Mutating a nanobody against a DDE-1 domain-containing protein

The target was a DDE-1 domain-containing protein, possibly just one domain of it. Its site combined helical residues, including Tyr61, Lys64, Tyr72, Lys76 and Tyr80, with loop residues such as Asp59 and Asn100. All structures and binding outcomes here were predicted by computer rather than measured.

Target sequence: MVDTAEITFDAYTMCSFVPTLGSSRAIPLLLIGYRQGHDPTLVWLVPKNGISPSGLTEDPYYAKVLRDPHSYFTKKLNKYIEETGSTKRGIEMLIDCHQNHLAFTEFAHMNEVPFKHPIEVELIGAS

Starting nanobody: EVQLVESGGGLVQPGGSLRLSCAASGGTISLFAVGWFRQAPGKEREFVAAIDQIIGYTAYADSVKGRFTISADNSKNTAYLQMNSLKPEDTAVYYCAKIYLGEATDWGQGTLVTVSS

In silico complex, binder last:
């Protein structure tokens, strides 16, 4: 069991959904945290079982992402980590492959997590 | 950087079939979502079909459901659009693109499909 108040990341990125390309409006979805030697940490900023796409998108692809973000990001990250052989490079590949309606902050180190009360924290690949 | 090149367009009679190809280079086709789009003269580009192999997702515009099938052959690093029961209103330049590329300047030259008697 992992207490988020005690976790620091070597690097992290925050992913947001941007309903209109080119707009500054963004809805934070999750933070993806990297620690050397560990599986990625997903810190959910919305319920991981999703949010309604109504009023946010008419695109069926992004509606699927919003309705089931856990499955989307877990499958993408697991595949990219498998393909690159590296947790860090797998996260970087996710960022590089997603630039339209999914916007990522710079993948960078911070001394402490920028939040205290996430909705849910999940470790990928903990089996 | 991934490049996607469309091919397979041509002239076909109404009711006929064509298969379009979207060949990828500089990246592996199974690692990103691929979409087909089309643009008829004087009209806006519209979505046709998409495939995302990682999440097991396919989608089609209502106007092509049941007639068009998107697929991929990873051994050839190529996605395909099988177009059956073609109609004159399917006449357009067809483009393939990574789904998350949203700018017109990211589009290739496309492949022309003409459905005419």
């Amino acid at each position: 069991m992992v207490d988020t108040a005690e976790i620091t990341f070597d690097a992290y990125t925050m992913c947001s959904f941007v309903p209109t390309l080119g707009s500054s409006r963004a809805i934070p979805l999750l933070l993806i945290g990297y620690r050397q030697g560990h599986d990625p940490t997903l810190v959910w900023l919305v319920p991981k079982n999703g949010i309604s796409p109504s009023g946010l998108t008419e695109d069926p692809y992004y509606a699927k992402v919003l309705r089931d973000p856990h499955s989307y990001f877990t499958k993408k990250l697991n595949k990219y980590i498998e393909e690159t052989g590296s947790t860090k490079r797998g996260i970087e590949m996710l960022i590089d492959c997603h630039q339209n309606h999914l916007a990522f902050t710079e993948f960078a180190h911070m001394n402490e997590v920028p939040f205290k009360h996430p909705i849910e924290v999940e470790l990928i690949g903990a089996s | 950087e991934v490049q996607l090149v469309e091919s397979g367009g041509g002239l076909v009679q109404p009711g006929g079939s064509l298969r379009l190809s979207c060949a990828a280079s500089g990246g592996t086709i199974s690692l990103f979502a691929v979409g087909w789009f089309r643009q008829a003269p004087g009209k806006e580009r519209e979505f046709v079909a998409a495939i995302d192999q990682i999440i097991g997702y396919t989608a089609y515009a209502d106007s092509v459901k049941g007639r068009f099938t998107i697929s991929a052959d990873n051994s050839k690093n190529t996605a395909y659009l099988q177009m059956n029961s073609l109609k004159p209103e399917d006449t357009a330049v067809y483009y393939c693109a990574k789904i998350y590329l949203g700018e017109a300047t990211d589009w290739g030259q496309g492949t022309l499909v003409t459905v005419s008697s």

Numbering runs sequentially along each chain. In the starting binder, CDR1 and CDR2 lay against the target's helices, while CDR3 reached the loop around target Asn100. Each variant was built on, and compared with, the best design so far, called the working design.

Changing leucine 31 to asparagine and tyrosine 100 to phenylalanine gave far lower predicted binding strength than the starting design. Leu31, in CDR1, had rested against target Lys79, Tyr80, Glu83 and Met93, and Tyr100, in CDR3, against target Cys97, His98 and Asn100. The variant could not be placed reliably. A polar amide may replace leucine poorly beside a methionine and an aromatic ring, though the lost tyrosine hydroxyl could also have mattered.

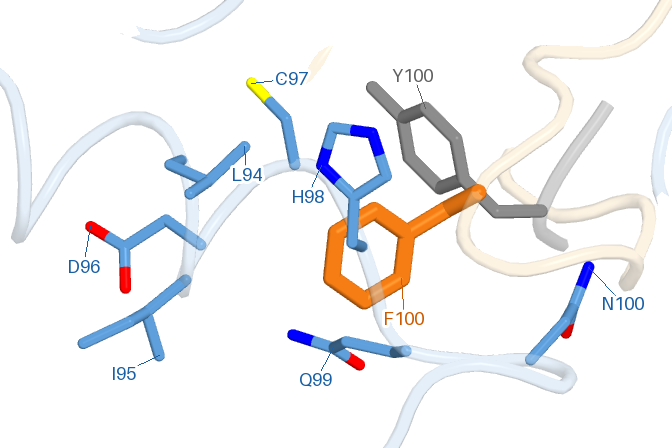
Tyrosine 100 to phenylalanine, overlaid on the earlier pose near target Cys97, His98 and Asn100, with the old side chain gray, the new one orange and target residues blue. Here and below, any dashes link polar atoms that lie close in one sampled model; the description keeps to bonds found in a majority of the models.

Mutating aspartate 52 to glutamine, isoleucine 55 to tryptophan and tyrosine 100 to tryptophan had a strongly unfavorable predicted effect. In CDR2, Asp52 had made a hydrogen bond to target Tyr61 and a salt bridge to Lys76, while Ile55 touched target Lys64, Tyr72 and Lys75. No dependable pose emerged. Glutamine lacks the charge for that bridge, and the tryptophans may have crowded the interface.

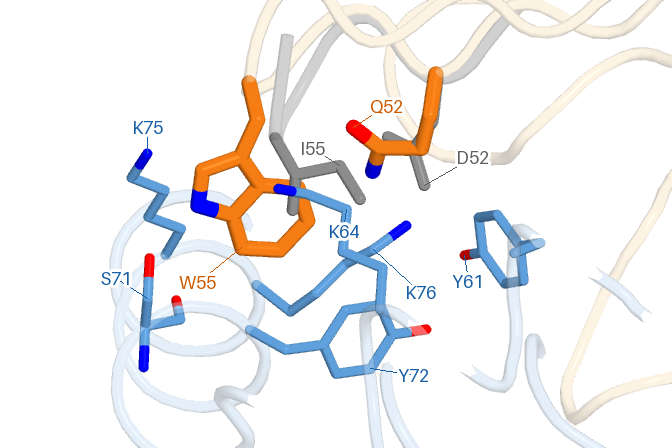
Isoleucine 55 to tryptophan and aspartate 52 to glutamine, overlaid on the earlier pose near target Tyr61, Tyr72 and Lys76.

The computed effect of aspartate 52 to leucine, isoleucine 54 to valine and tyrosine 57 to phenylalanine was severely detrimental. Binder Ile54 had packed against target Lys75, Lys76, Lys79 and Tyr80, and Tyr57 against target Pro60, Tyr61 and Lys64. The variant's position was uncertain, but leucine can form neither of aspartate's polar bonds, and valine offers less surface to the lysines' hydrocarbon stems.

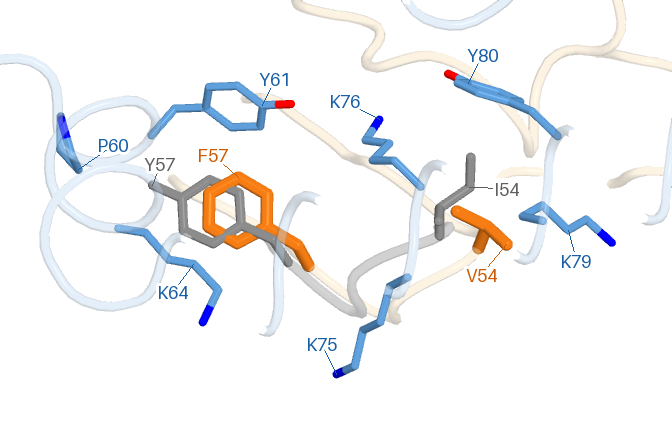
Tyrosine 57 to phenylalanine and isoleucine 54 to valine, overlaid on the earlier pose near target Pro60, Tyr61 and Tyr80.

Together, aspartate 52 to glutamate, tyrosine 57 to arginine and tyrosine 100 to histidine produced much weaker predicted binding. The complex was poorly defined. Glutamate kept the charge that had paired with target Lys76 but added length, and arginine put a positive charge where a ring had met target Lys64. Either could have hurt, as could the smaller histidine.

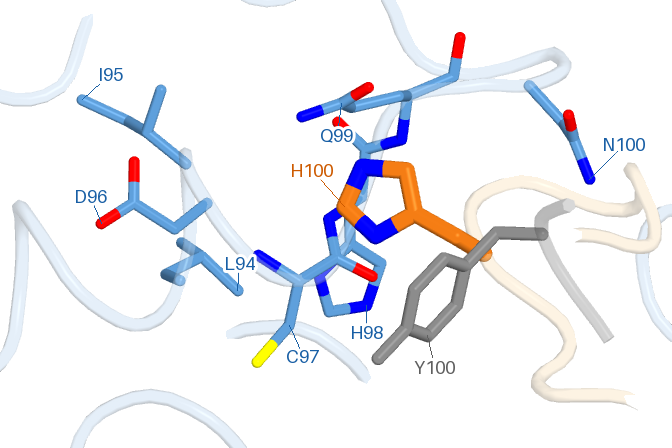
Tyrosine 100 to histidine, overlaid on the earlier pose near target Cys97, His98 and Asn100.

With isoleucine 54 to tyrosine and tyrosine 57 to tryptophan, predicted binding fell far below that of the working design. Both mutations enlarged CDR2 side chains already pressed against the target's helices. Crowding was a plausible cause, though there was no trustworthy pose to confirm it.

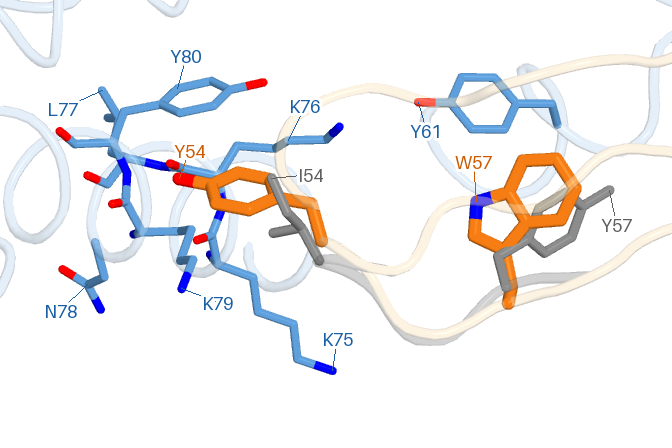
Isoleucine 54 to tyrosine and tyrosine 57 to tryptophan, overlaid on the earlier pose near target Tyr61, Lys76 and Tyr80.

The pairing of isoleucine 54 to glutamine with isoleucine 55 to methionine was predicted to be highly unfavorable. The model could not settle on a binding mode. Two compact, branched side chains had covered target Tyr72, Tyr80 and the nearby lysine stems, and their flexible replacements, one of them polar, may have held that surface less well.

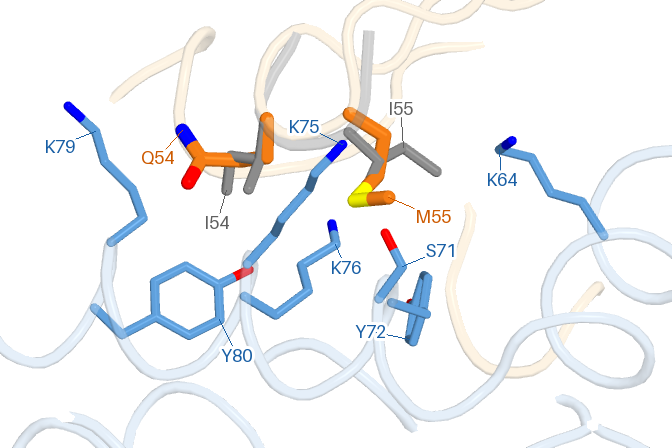
Isoleucine 55 to methionine and isoleucine 54 to glutamine, overlaid on the earlier pose near target Tyr72, Lys75 and Tyr80.

The modelled effect of isoleucine 55 to phenylalanine, tyrosine 100 to valine and glycine 102 to aspartate was sharply detrimental. Binder Tyr100 and Gly102 had both made backbone hydrogen bonds to target Asn100. Valine removed a ring, and aspartate restricts the backbone more than glycine, so CDR3 may have been disturbed. Without a convincing pose, phenylalanine's own contribution was unreadable.

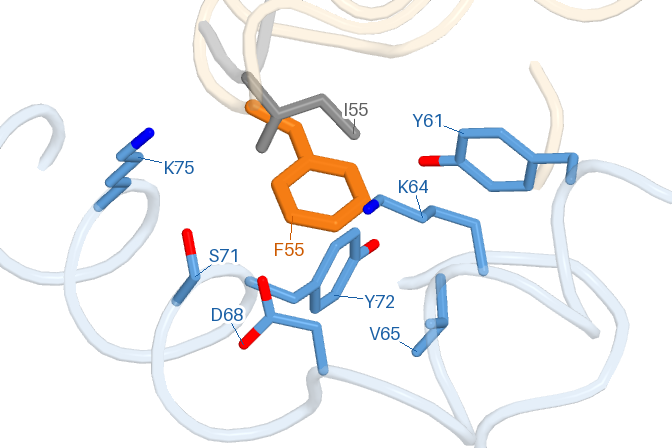
Isoleucine 55 to phenylalanine, near target Lys64, Val65, Ser71 and Tyr72.

Leucine 31 to lysine, with tyrosine 100 to phenylalanine, yielded much weaker computed binding. No reliable complex resulted. Lysine might have paired with target Glu83, but it also brought charge close to Lys79 and Met93. Both variants at binder position 31 so far had lacked the Tyr100 hydroxyl, so the two losses could not be separated.

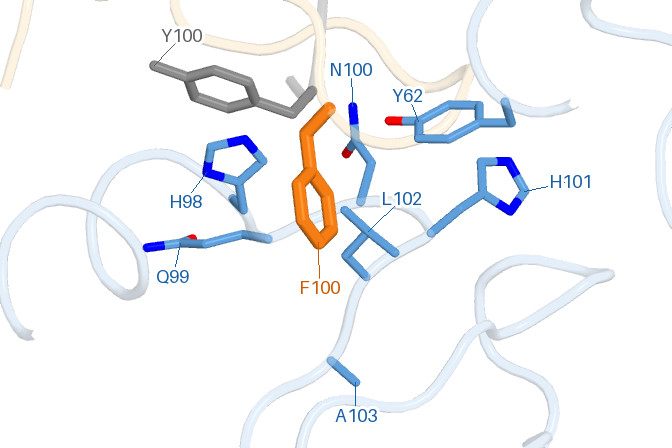
Tyrosine 100 to phenylalanine, overlaid on the earlier pose near target Tyr62, His98 and Asn100.

For tyrosine 57 to lysine and glycine 102 to threonine, predicted binding strength was far below the working design's. The binder's orientation was unresolved. The new lysine may have been repelled by target Lys64, or branched threonine may have distorted the backbone that had bonded to target Asn100.

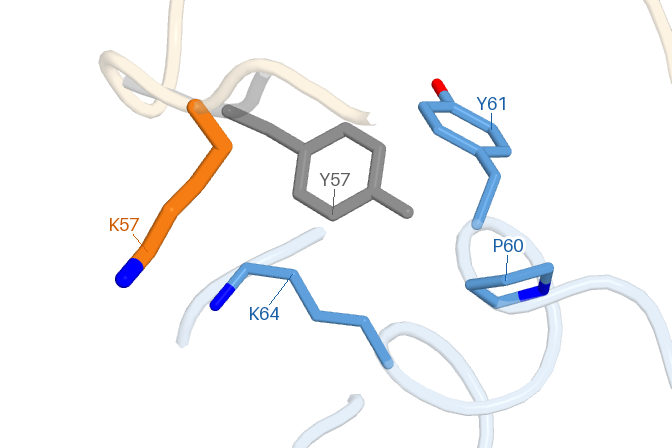
Tyrosine 57 to lysine, overlaid on the earlier pose near target Pro60, Tyr61 and Lys64.

Mutating isoleucine 99 to asparagine and threonine 105 to valine had a strongly favorable predicted effect. Binder Ile99 had touched target Tyr61 and made a backbone hydrogen bond to Asn100, whereas Asn99 simply packed against that asparagine. Binder Lys98 gained a hydrogen bond to the backbone of target Asp96, and Tyr100 now packed against and hydrogen-bonded to target Asp59. A small polar residue may have let CDR3 settle better. Position 105 made no consistent target contact before or after, but an indirect contribution remained possible. Both mutations entered the working design.

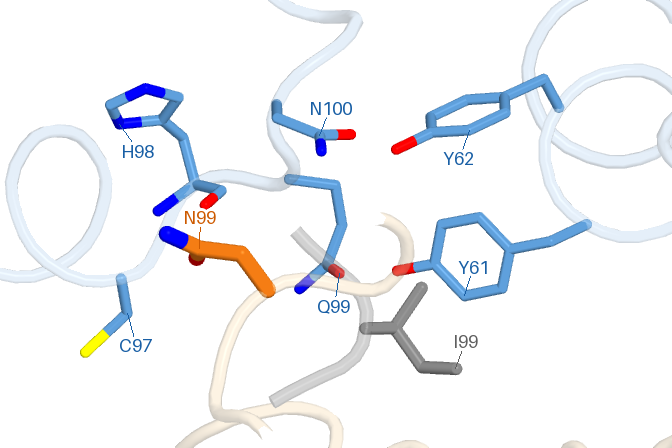
Isoleucine 99 to asparagine, near target Tyr61, Cys97 and Asn100.

The predicted effect of isoleucine 54 to leucine, isoleucine 55 to phenylalanine and asparagine 99 to isoleucine was heavily detrimental. The variant had no well-defined pose. Restoring Ile99 may have undone the new CDR3 arrangement, while leucine's different branching may have fitted poorly against target Tyr80 and the lysines. Phenylalanine again could not be judged alone.

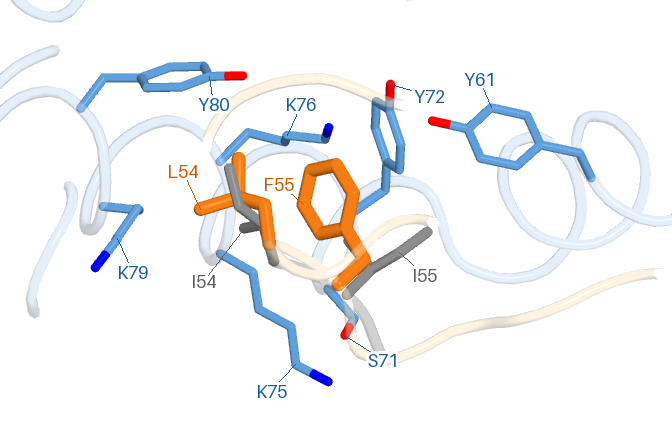
Isoleucine 55 to phenylalanine and isoleucine 54 to leucine, overlaid on the earlier pose near target Tyr72, Lys75 and Tyr80.

Aspartate 52 to asparagine and isoleucine 54 to valine led to much weaker modelled binding. Although both were conservative mutations, the model could not position the binder with confidence. Asparagine kept aspartate's shape without the charge for target Lys76, and valine trimmed the neighboring packing, suggesting that at least one of these features mattered greatly.

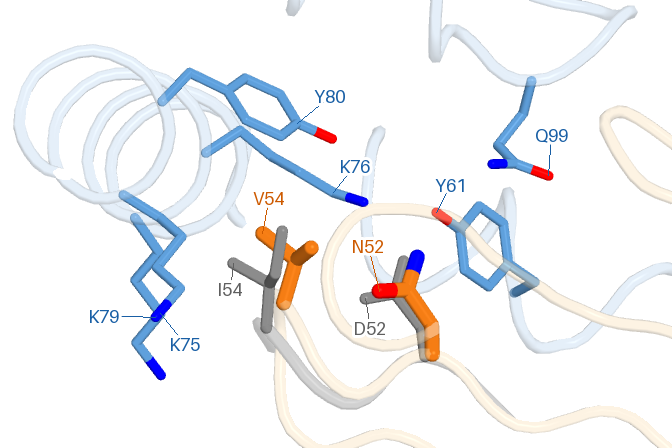
Isoleucine 54 to valine and aspartate 52 to asparagine, overlaid on the earlier pose near target Tyr61, Lys76 and Tyr80.

With valine 34 to alanine, tyrosine 57 to alanine and leucine 101 to arginine, predicted binding was lower than for the working design. Binder Tyr57 had packed on target Pro60 and Tyr61 and hydrogen-bonded to the latter's backbone, while Ala57 only grazed Lys64. Leu101 had brushed target Asn100 and His101, and Arg101 instead formed a salt bridge with Asp59. That bridge apparently did not offset the lost ring or the change at position 34, which had no lasting target contact but may have supported the nanobody's fold.

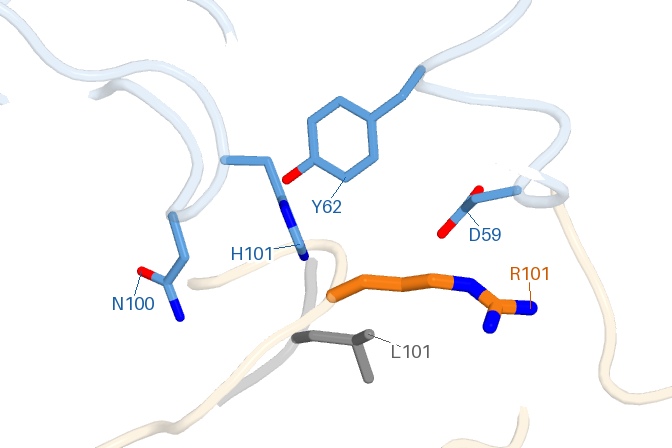
Leucine 101 to arginine, near target Asp59, Tyr62, Asn100 and His101.

Changing isoleucine 55 to proline and asparagine 99 to leucine was predicted to be very unfavorable. No credible pose was found. Proline may have bent CDR2 away from target Tyr61, Lys64, Tyr72 and Lys75, and leucine returned a hydrophobic side chain to the spot beside target Asn100.

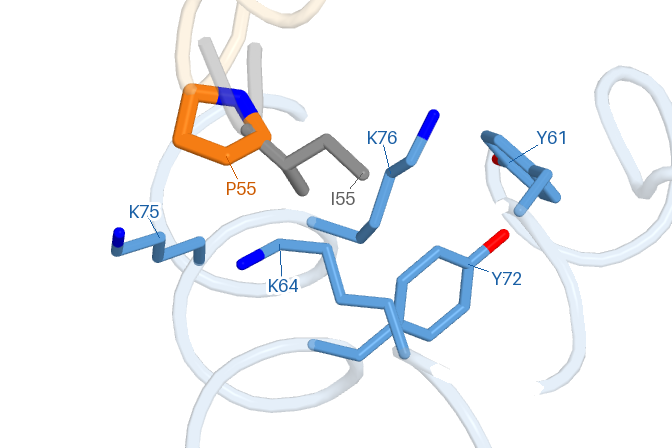
Isoleucine 55 to proline, overlaid on the earlier pose near target Lys64, Tyr72 and Lys75.

The computed effect of isoleucine 55 to phenylalanine, tyrosine 57 to alanine and leucine 101 to arginine was favorable. Phe55 kept isoleucine's contacts with target Lys64 and Tyr72 and exchanged Tyr61 and Lys75 for Val65 and Ser71. Ala57 only grazed target Lys64, and Arg101 only grazed Asn100, with no salt bridge. Elsewhere, the binder's framework Phe47 met target Pro60, Ala50 met Tyr61, and the Thr58 backbone hydrogen-bonded to Lys64. Binder Leu31 lost its packing on target Tyr80, and Lys98 its bond to Asp96.

The same mutations at 57 and 101 had fared worse with Ala34 and Ile55, which pointed to gaining Phe55, keeping Val34, or both. Removing the Tyr57 ring may also have let CDR2 sit closer, and phenylalanine's earlier losses had come with different partners. All three mutations were carried forward.

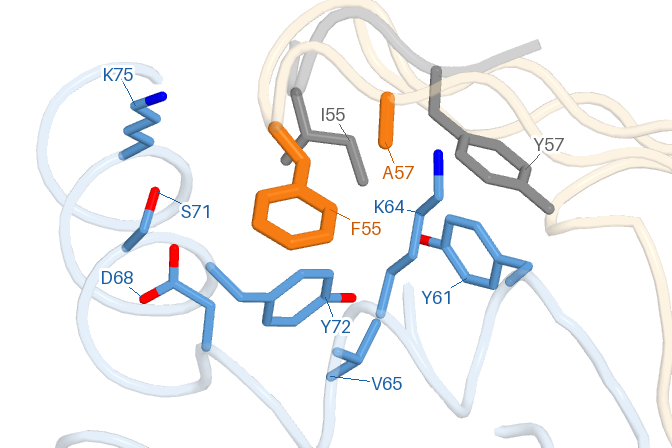
Isoleucine 55 to phenylalanine and tyrosine 57 to alanine, near target Lys64, Val65, Ser71 and Tyr72.

Phenylalanine 55 to isoleucine, with glutamate 103 to arginine, produced much weaker predicted binding. Ile55 touched target Tyr72, Lys75 and Lys76, leaving Lys64, Val65 and Ser71, and the binder's Thr58 lost its hydrogen bond to Lys64. Glu103 had only skimmed target Leu21, and Arg103 found no steady partner. This supported a role for the ring at 55 in this background, although the charge reversal could have contributed.

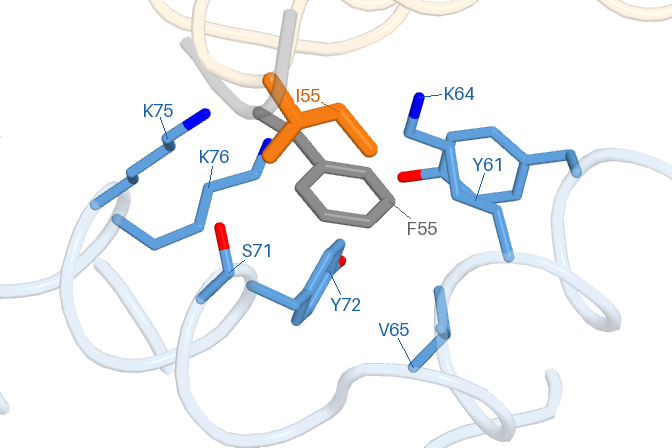
Phenylalanine 55 to isoleucine, near target Lys64, Val65, Tyr72 and Lys75.

For leucine 31 to alanine, alanine 33 to valine and asparagine 99 to glutamine, predicted binding fell below the working design's. Ala31 kept the backbone hydrogen bond to target Tyr80 but gave up packing on Lys79, Glu83 and Met93. Val33 packed on target Tyr61, which alanine had only brushed, and on Gln99, while binder Ala50 lost its Tyr61 contact. In this working design Asn99 had packed on target Cys97 and hydrogen-bonded to its backbone, and the longer glutamine bonded to Asn100 instead. The new contacts seemingly did not repay the losses.

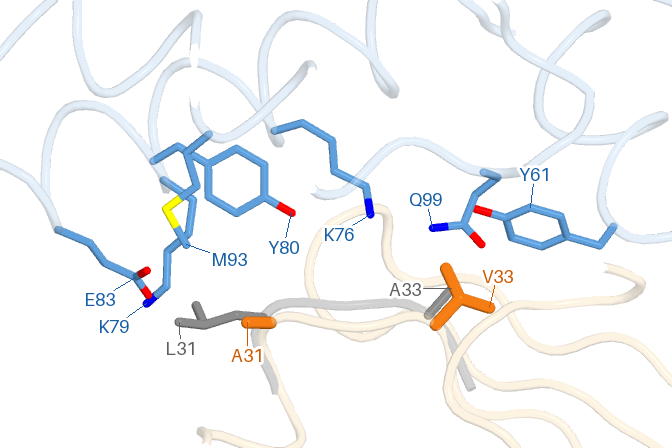
Leucine 31 to alanine and alanine 33 to valine, near target Tyr61, Tyr80, Glu83 and Met93.

The best design overall thus carried isoleucine 55 to phenylalanine, tyrosine 57 to alanine, isoleucine 99 to asparagine, leucine 101 to arginine and threonine 105 to valine. It had a confidently modelled interface and far stronger predicted binding than the start.

Final nanobody: EVQLVESGGGLVQPGGSLRLSCAASGGTISLFAVGWFRQAPGKEREFVAAIDQIFGATAYADSVKGRFTISADNSKNTAYLQMNSLKPEDTAVYYCAKNYRGEAVDWGQGTLVTVSS

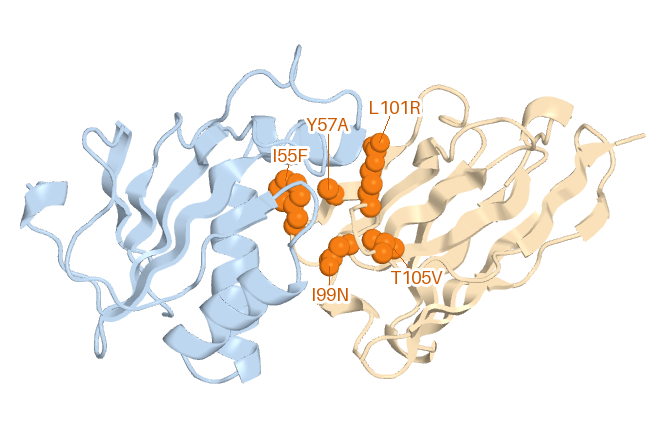
The whole final complex, with the target pale blue, the binder pale orange and side chains differing from the start as orange spheres.

Because mutations always came in groups, the preferences at individual positions remain inferences. Along the helices, the predictions favored a hydrophobic leucine at binder position 31 against target Met93, and a short, charged aspartate at 52 between target Tyr61 and Lys76. They favored branched isoleucine at 54 against the lysine stems and Tyr80, and phenylalanine at 55 against target Val65 and Tyr72, at least alongside a small residue at 57. Binder Phe47, Ala50 and Ala59 covered target Pro60 and Tyr61, with the Thr58 backbone holding Lys64.

In CDR3, the predictions favored a small polar asparagine at 99 for the target's Cys97 backbone, and a tyrosine at 100 able to hydrogen-bond to target Asp59 and pack on Tyr61 and Tyr62. They argued against even conservative replacements of binder Asp52, Ile54 or Tyr100, and against hydrophobic residues at 99, proline at 55, positive charge at 57 and loss of Gly102.